# Nanobody substitutions against a DUF4252 domain-containing protein

A strand phenylalanine, flanked by leucines from a helix, marks the hydrophobic part of the binding site on this target, a DUF4252 domain-containing protein from Cetobacterium. Lysines and glutamates make much of the remaining site polar.

Target sequence: MKKILLFLFSLTLSASLLANSDNYNFPKLKEKMEKDGYKLEYVKKDEGFNFKKGDSHVEVTDYKTYAKLNDAIANSINLLEEKGFKLVTQECDFGNGILVFTNPSIKDYAFVLSANYKKNIMLNTGGSPKDVEFSVKTLQETLKPVKK

Starting nanobody sequence: EVQLVESGGGLVQAGGSLRLFCAASGFTFSNYIMAWLRQAPGKRREWVADIDTDGYTLYADSVKDRFTISRDNAKNTVSLQMNSLKPEDTAIYFCARGRSGNPIELYLIRFFGDYWGQGTQVTVSS

Structure prediction before any mutation:
């Protein structure tokens, strides 16, 4: 009885952690992020993960639906603009979007919103331009292909 | 009108504990990310911790594992449990509200905290 219950609990916990990283090759992602000084933190109970390195962060959220992802992106843009961030780079292609923001009041800091509309995930990452470039590249390299 | 009223500060010996409270009114509390910041004499205000609408928390490295932020949406309060206090924790502590419940605010409020209260003094003697 105890062994079976502990086994089921262990499977449930492992499945929950893996579901938070289901869109990524998470062992490879975690290794690369930690080598660069990031630590894995928990931010959302519903299919998301966060890494932190001082003032730098990476957060990925699975919004499950196109409508929720769109709302999250729109609300995030509005909040960044209210805080004085200015859009400096925009790249959009079919199924993906990346927006880069800077703020005149914060030196050496960029905030990136990236969306994958086929997977309904949003990336938000902030920090020095070097940290943000690293995290965007690392997440792009570890993202699993979309399956039909 | 938006109001944030901090309380629970005082004098405590190093190694001791204190619990701060922030009473909020004038807005739908459950829709907003909340934070604690502090300002020591002669220093700029620094971020301590924040908590989103779902209860997820972030902490400054200097207080992680010693401080715990929590919220009570039924009572419109946010609190800060401070354990293992050090003289370096001596400051006026301020409650701050984000502008929304958007999760990215967890990472922005540390740069742009909005304050309405006078704060509560915490003094840690060595």
């Amino acid at each position: 009885m105890k062994k079976i219950l502990l086994f089921l609990f262990s499977l449930t916990l492992s499945a929950s952690l893996l579901a938070n990283s289901d869109n990524y090759n998470f062992p490879k992602l975690k290794e690369k992020m930690e080598k660069d000084g990031y630590k894995l933190e928990y931010v959302k109970k519903d299919e998301g993960f966060n890494f932190k390195k001082g003032d730098s962060h990476v957060e990925v959220t699975d919004y499950k639906t196109y409508a929720k992802l769109n709302d999250a992106i729109a609300n995030s843009i509005n909040l960044l603009e209210e805080k004085g961030f200015k859009l400096v780079t925009q790249e959009c292609d079919f199924g993906n979007g990346i927006l880069v923001f800077t703020n005149p009041s914060i030196k050496d800091y960029a905030f990136v919103l990236s969306a994958n509309y086929k997977k309904n995930i949003m990336l938000n990452t902030g920090g020095s331009p070097k940290d943000v470039e690293f995290s965007v590249k690392t997440l792009q390299e570890t993202l699993k292909p979309v399956k039909k | 009108e938006v109001q944030l009223v901090e309380s629970g500060g005082g004098l405590v010996q190093a190694g001791g504990s204190l619990r701060l409270f922030c009473a909020a009114s004038g807005f739908t509390f459950s829709n907003y990310i909340m934070a604690w910041l502090r300002q020591a004499p002669g220093k700029r205000r620094e971020w301590v911790a924040d908590i989103d609408t779902d209860g997820y928390t972030l902490y400054a490295d200097s207080v992680k594992d010693r401080f715990t932020i929590s919220r009570d949406n039924a009572k419109n309060t946010v609190s800060l449990q401070m354990n293992s206090l050090k003289p370096e924790d001596t400051a006026i502590y301020f409650c701050a509200r984000g502008r929304s419940g958007n999760p990215i605010e967890l990472y922005l409020i540390r740069f742009f905290g909005d304050y309405w209260g006078q704060g509560t003094q915490v003094t840690v003697s060595s």

All structures and changes in binding come from computation, not measurement. Numbering is sequential along each chain rather than by an antibody scheme. Each mutant is made from and compared with the incumbent, the best design so far, and its substitutions carry forward only where stated.

## 1. Y56F+Y59L+D114H

The predicted interface for Y56F+Y59L+D114H is far worse than that of the starting design. Binder Tyr56 in CDR2 lies along target residues Tyr42 to Lys45 and hydrogen bonds to the backbone of Lys44 and Lys45. Losing its hydroxyl may matter, but the mutant cannot be placed reliably, and the other substitutions could contribute.

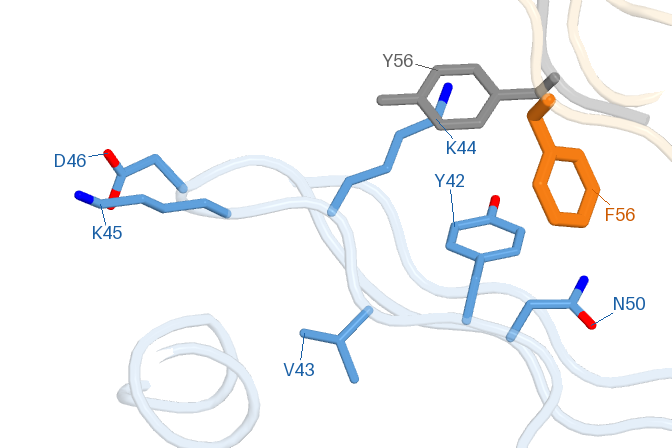
Y56F beside target Tyr42 to Asp46, with the old side chain gray, the new one orange and target residues blue. In every panel, a dashed line is a polar contact in that particular model; some don't hold up in repeat predictions, and the text doesn't count them.

## 2. R99P+P103S+E105W

R99P+P103S+E105W is predicted to make a much poorer binder than the incumbent. In the incumbent's CDR3, Arg99 and Glu105 touch target Leu79, Glu105 pairs with target Lys83, and Pro103 meets target Lys44. No dependable complex emerges, perhaps because relocating a proline reshapes the loop.

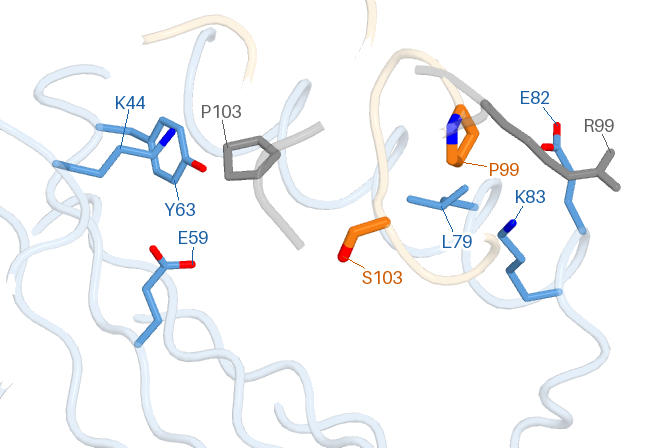
R99P+P103S overlaid on the incumbent's pose, near target Lys44, Leu79 and Lys83.

## 3. I104Y+F112V

Following I104Y+F112V, the modelled complex is far less stable. Binder Ile104 sits among target Ser76, Leu79, Leu80, Phe111 and Asn124, while binder Phe112 covers target Lys83 and Ile106. Tyrosine may crowd the first site and valine underfill the second, though the mutant's geometry is uncertain.

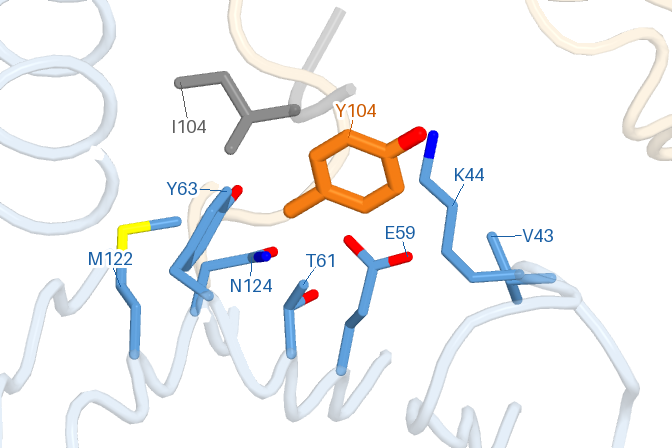
I104Y overlaid on the incumbent's pose, near target Glu59, Tyr63 and Asn124.

## 4. Y59F+S100T+L108I

With Y59F+S100T+L108I, the nanobody is expected to bind much more weakly. Its Tyr59 bonds to target Lys52 through the backbone, and its Ser100 only grazes target Leu79. Binder Leu108 fits against target Leu79, Leu80, Phe85 and Phe111, where a β-branched isomer might sit badly, but no trustworthy pose confirms this.

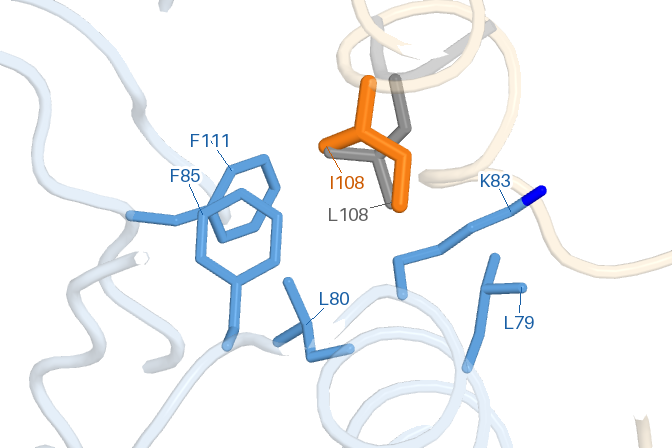
L108I among target Leu79, Leu80, Phe85 and Phe111.

## 5. D54E+D114G

On this prediction, D54E+D114G would make binding far weaker. Binder Asp54 has no persistent contact, and binder Asp114 only brushes target Lys83. These contacts do not explain why the mutant lacks a well-defined pose.

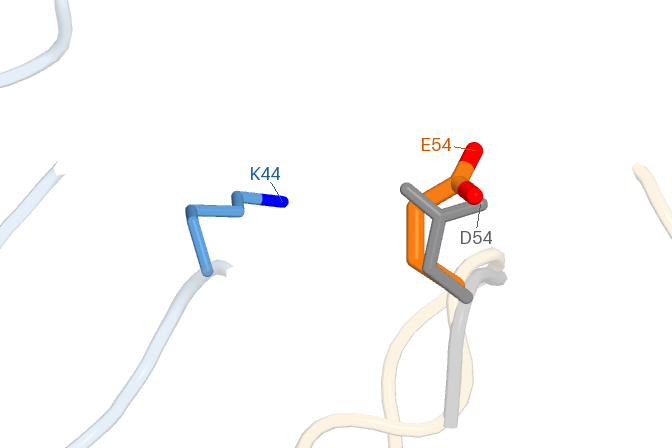
D54E overlaid on the incumbent's pose, near target Lys44.

## 6. Y56A+Y59F+D114I

Predicted binding deteriorates sharply after Y56A+Y59F+D114I. Alanine removes both the ring and the hydroxyl that binder Tyr56 presents to target Tyr42 through Lys45. That is a plausible cost, although the mutant's placement is unresolved and three positions change together.

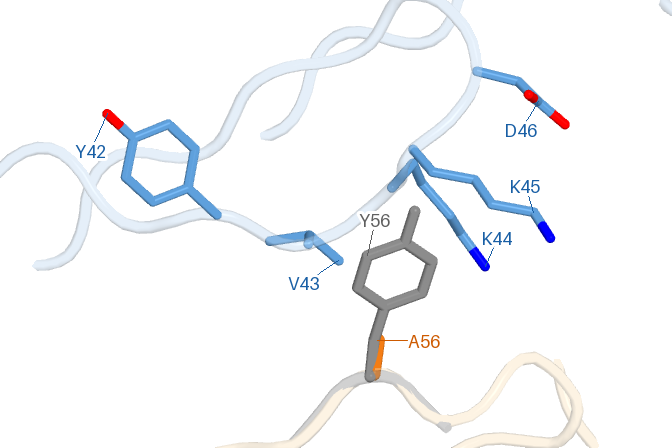
Y56A overlaid on the incumbent's pose, beside target Tyr42 to Asp46.

## 7. S100R+I104L+F111V

The computed interface for S100R+I104L+F111V is much worse than the incumbent's. Leucine alters the shape that binder Ile104 offers the hydrophobic patch, and valine removes the binder ring resting on target Ile106 and Tyr109. Poorer packing is only an inference, since no reliable complex results.

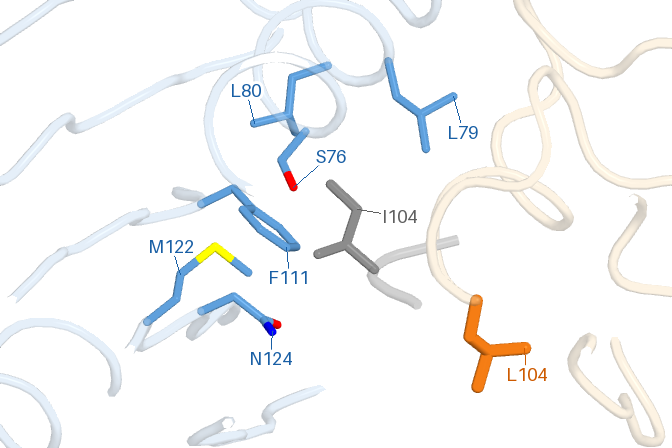
I104L overlaid on the incumbent's pose, among target Leu79, Leu80 and Phe111.

## 8. Y56G+I104V+F112M

Y56G+I104V+F112M is predicted to leave a far poorer binder. It removes the side chain lying along the target's Tyr42 strand, shortens the one against target Leu80, and replaces the ring on target Ile106. The combined loss of surface may explain why no clear binding mode appears.

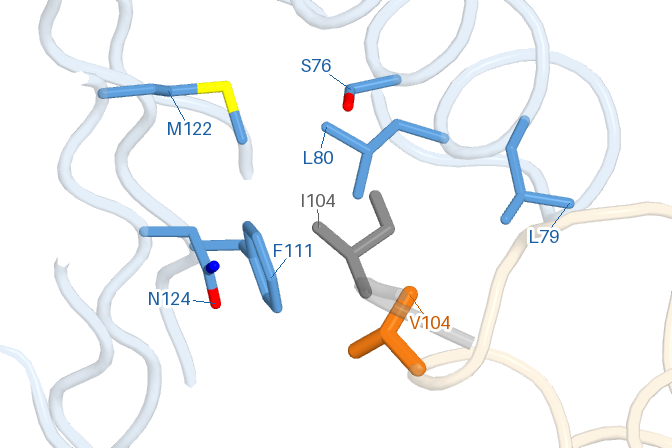
I104V overlaid on the incumbent's pose, among target Leu79, Leu80 and Phe111.

## 9. Y59F+E105Y

After Y59F+E105Y, the complex is expected to be much less stable. Tyrosine cannot reproduce the salt bridge from binder Glu105 to target Lys83, whereas binder Phe59 could in principle keep its backbone bond. Without a credible pose, neither substitution can be singled out.

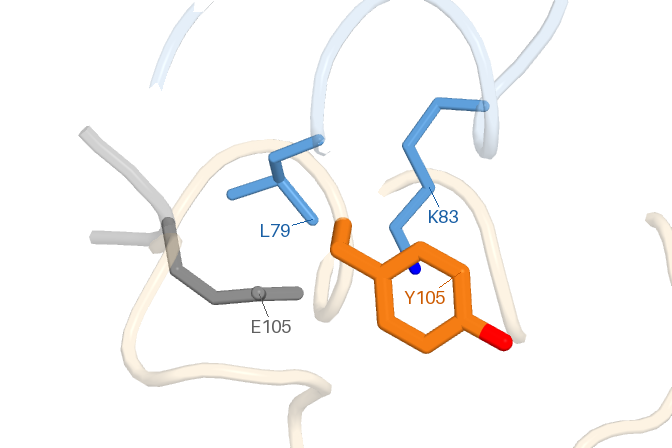
E105Y overlaid on the incumbent's pose, beside target Leu79 and Lys83.

## 10. D54L+I104M

With D54L+I104M, the nanobody is predicted to bind far more weakly. Its Asp54 has no regular partner, while its Ile104 is surrounded by target residues. The mutant's orientation is uncertain, but flexible methionine may fill that space less well than isoleucine.

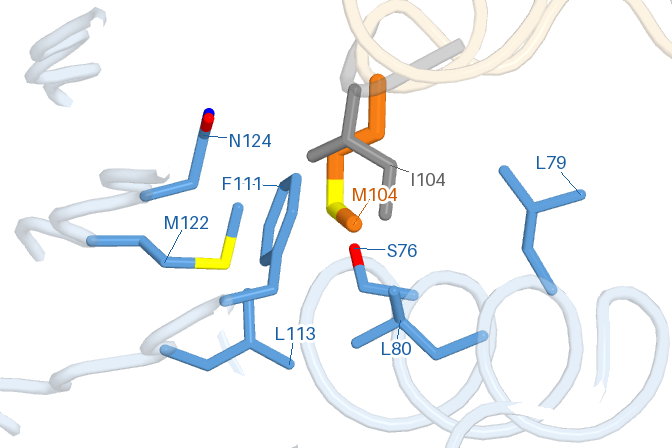
I104M among target Leu79, Leu80, Phe111 and Met122.

## 11. D54E+L106R+F111H

On this prediction, D54E+L106R+F111H would make binding far stronger, and the mutant becomes the incumbent. The longer binder Glu54 forms a salt bridge with target Lys44, despite nearby target Glu47. Binder Leu106 only skims target Val43, whereas its replacement, Arg106, hydrogen bonds to target Tyr42, close to the like charge of target Lys44. Binder His111 keeps contact with target Ile106 but not Tyr109.

Elsewhere, binder Tyr107 trades packing against target Glu59 for target Phe111, binder Glu105 loses its bridge to target Lys83, and binder Leu108 leaves target Leu80. The new polar contacts may outweigh these losses, but no substitution is isolated, and D54E also appears in the unfavorable mutant 5.

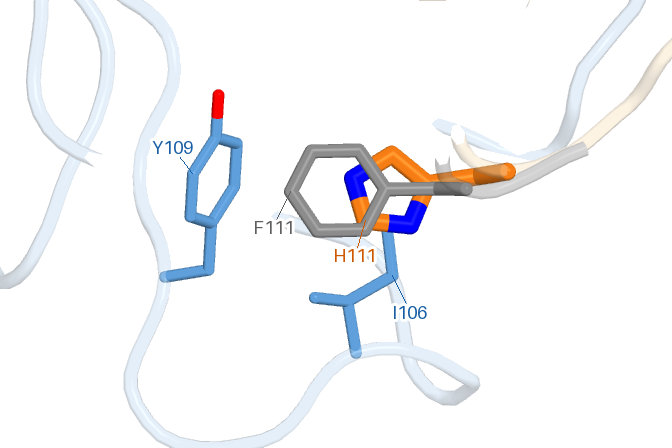
F111H beside target Ile106 and Tyr109.

## 12. D52N+D114A

Modelled binding deteriorates after D52N+D114A. In the new incumbent, Asp52 and Asp114 form salt bridges with target Lys44 and Lys83, respectively. Binder Asn52 merely grazes target Tyr42, and binder Ala114 makes no lasting contact, suggesting that at least one of these charge pairs matters.

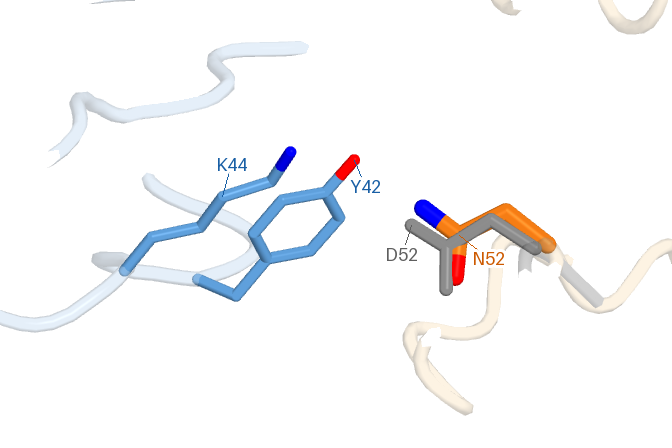
D52N beside target Tyr42 and Lys44.

## 13. R99K+N102Y

The predicted interface for R99K+N102Y is far worse than the incumbent's. Binder Lys99 retains the salt bridge that Arg99 now makes with target Glu82 and adds contact with target Leu79. Binder Asn102 hydrogen bonds to target Ser76 and touches Leu79, but tyrosine instead engages target Ala72 and Asn75. Binder Ile104 loses its packing against target Leu79 and Asn124, so the larger ring may displace the loop, despite new contacts from binder Pro103 and Leu108.

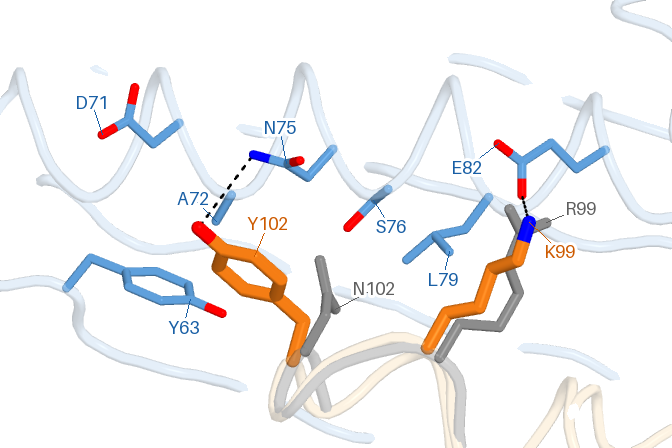
R99K+N102Y near target Ala72, Asn75, Ser76, Leu79 and Glu82.

## 14. D52Q+P103R+L108F

D52Q+P103R+L108F is predicted to give a much poorer binder. It neutralizes a partner of target Lys44, replaces a rigid loop proline, and enlarges the side chain against target Leu79 and Phe85. Any of these could account for the absence of a convincing pose.

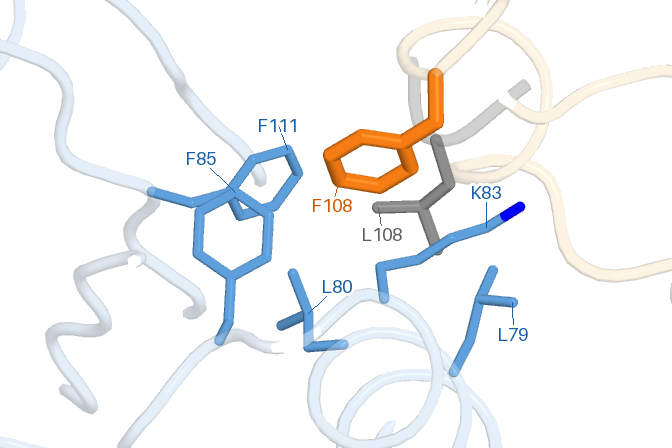
L108F among target Leu79, Leu80, Phe85 and Phe111.

## 15. Y56N+R99D+E105W

Following Y56N+R99D+E105W, the computed complex is far less stable. The binder loses the ring lying on target Tyr42 and Lys44, puts an acid where arginine pairs with target Glu82, and adds bulk by target Leu79. Lost packing and repulsion are possible causes, though the arrangement remains undetermined.

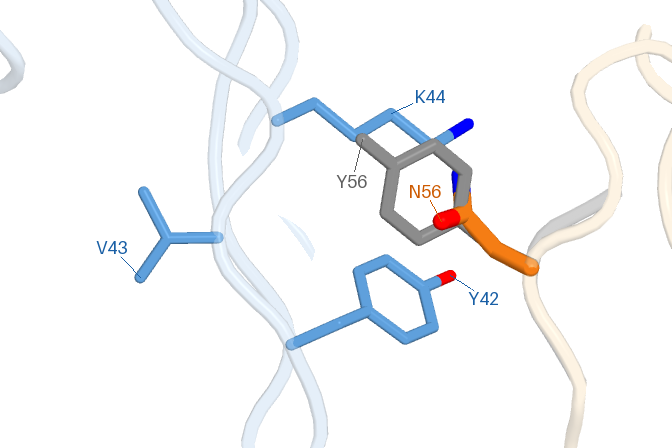
Y56N overlaid on the incumbent's pose, beside target Tyr42, Val43 and Lys44.

## 16. I33V+R99G

With I33V+R99G, the nanobody is expected to bind more strongly, and both substitutions are kept. Binder position 33 in CDR1 has no consistent contact before or after. Glycine at binder position 99 gives up the bridge to target Glu82 but also removes a positive charge near target Lys83. Binder Tyr107 and Leu108 regain packing against target Glu59 and Leu80, respectively. The loop may settle better, although either substitution could be responsible.

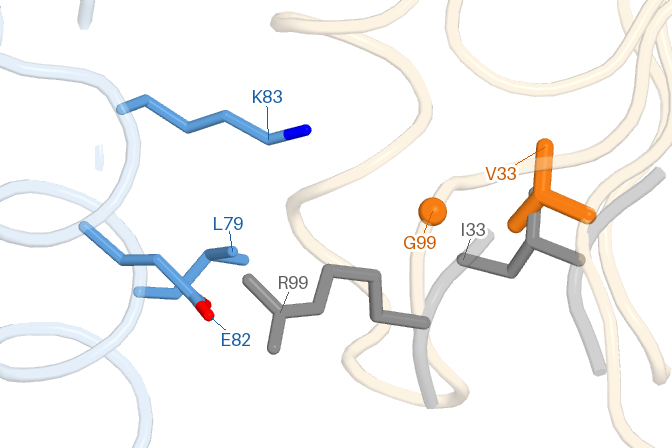
I33V+R99G, shown with target Leu79, Glu82 and Lys83.

## The final design and what the target favors

The best design carries I33V+D54E+R99G+L106R+F111H and is predicted to bind far better than the start, with a confidently modelled interface.

Final sequence: EVQLVESGGGLVQAGGSLRLFCAASGFTFSNYVMAWLRQAPGKRREWVADIDTEGYTLYADSVKDRFTISRDNAKNTVSLQMNSLKPEDTAIYFCARGGSGNPIERYLIRHFGDYWGQGTQVTVSS

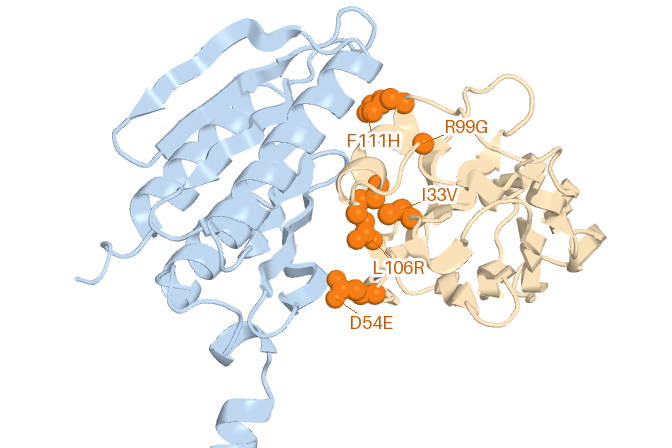
The final complex, with the target pale blue, the binder pale orange and side chains that differ from the start as orange spheres.

The predictions favor aliphatic binder side chains, Ile104 and Leu108, on the patch formed by target Leu79, Leu80, Phe85 and Phe111. Beside them, compact binder Asn102 hydrogen bonds to target Ser76, binder Tyr107 bonds to target Asn50 and Glu59, and the binder rings His111 and Phe112 cover target Ile106.

Around that patch, they favor acids facing the target's lysines: binder Asp52 and Glu54 for Lys44, Asp61 for Lys52, and Asp114 for Lys83. Binder Tyr56 and Arg106 supply packing and a hydrogen bond at target Tyr42, and binder Lys64 pairs with target Glu41. Binder position 99 needs no side chain.

The predictions disfavor mutants that reshape binder Ile104 or Leu108, replace Tyr56, put large aromatics at 102 or 105, or neutralize Asp52 and Asp114. Because every mutant combines substitutions, each of these positional preferences remains an inference.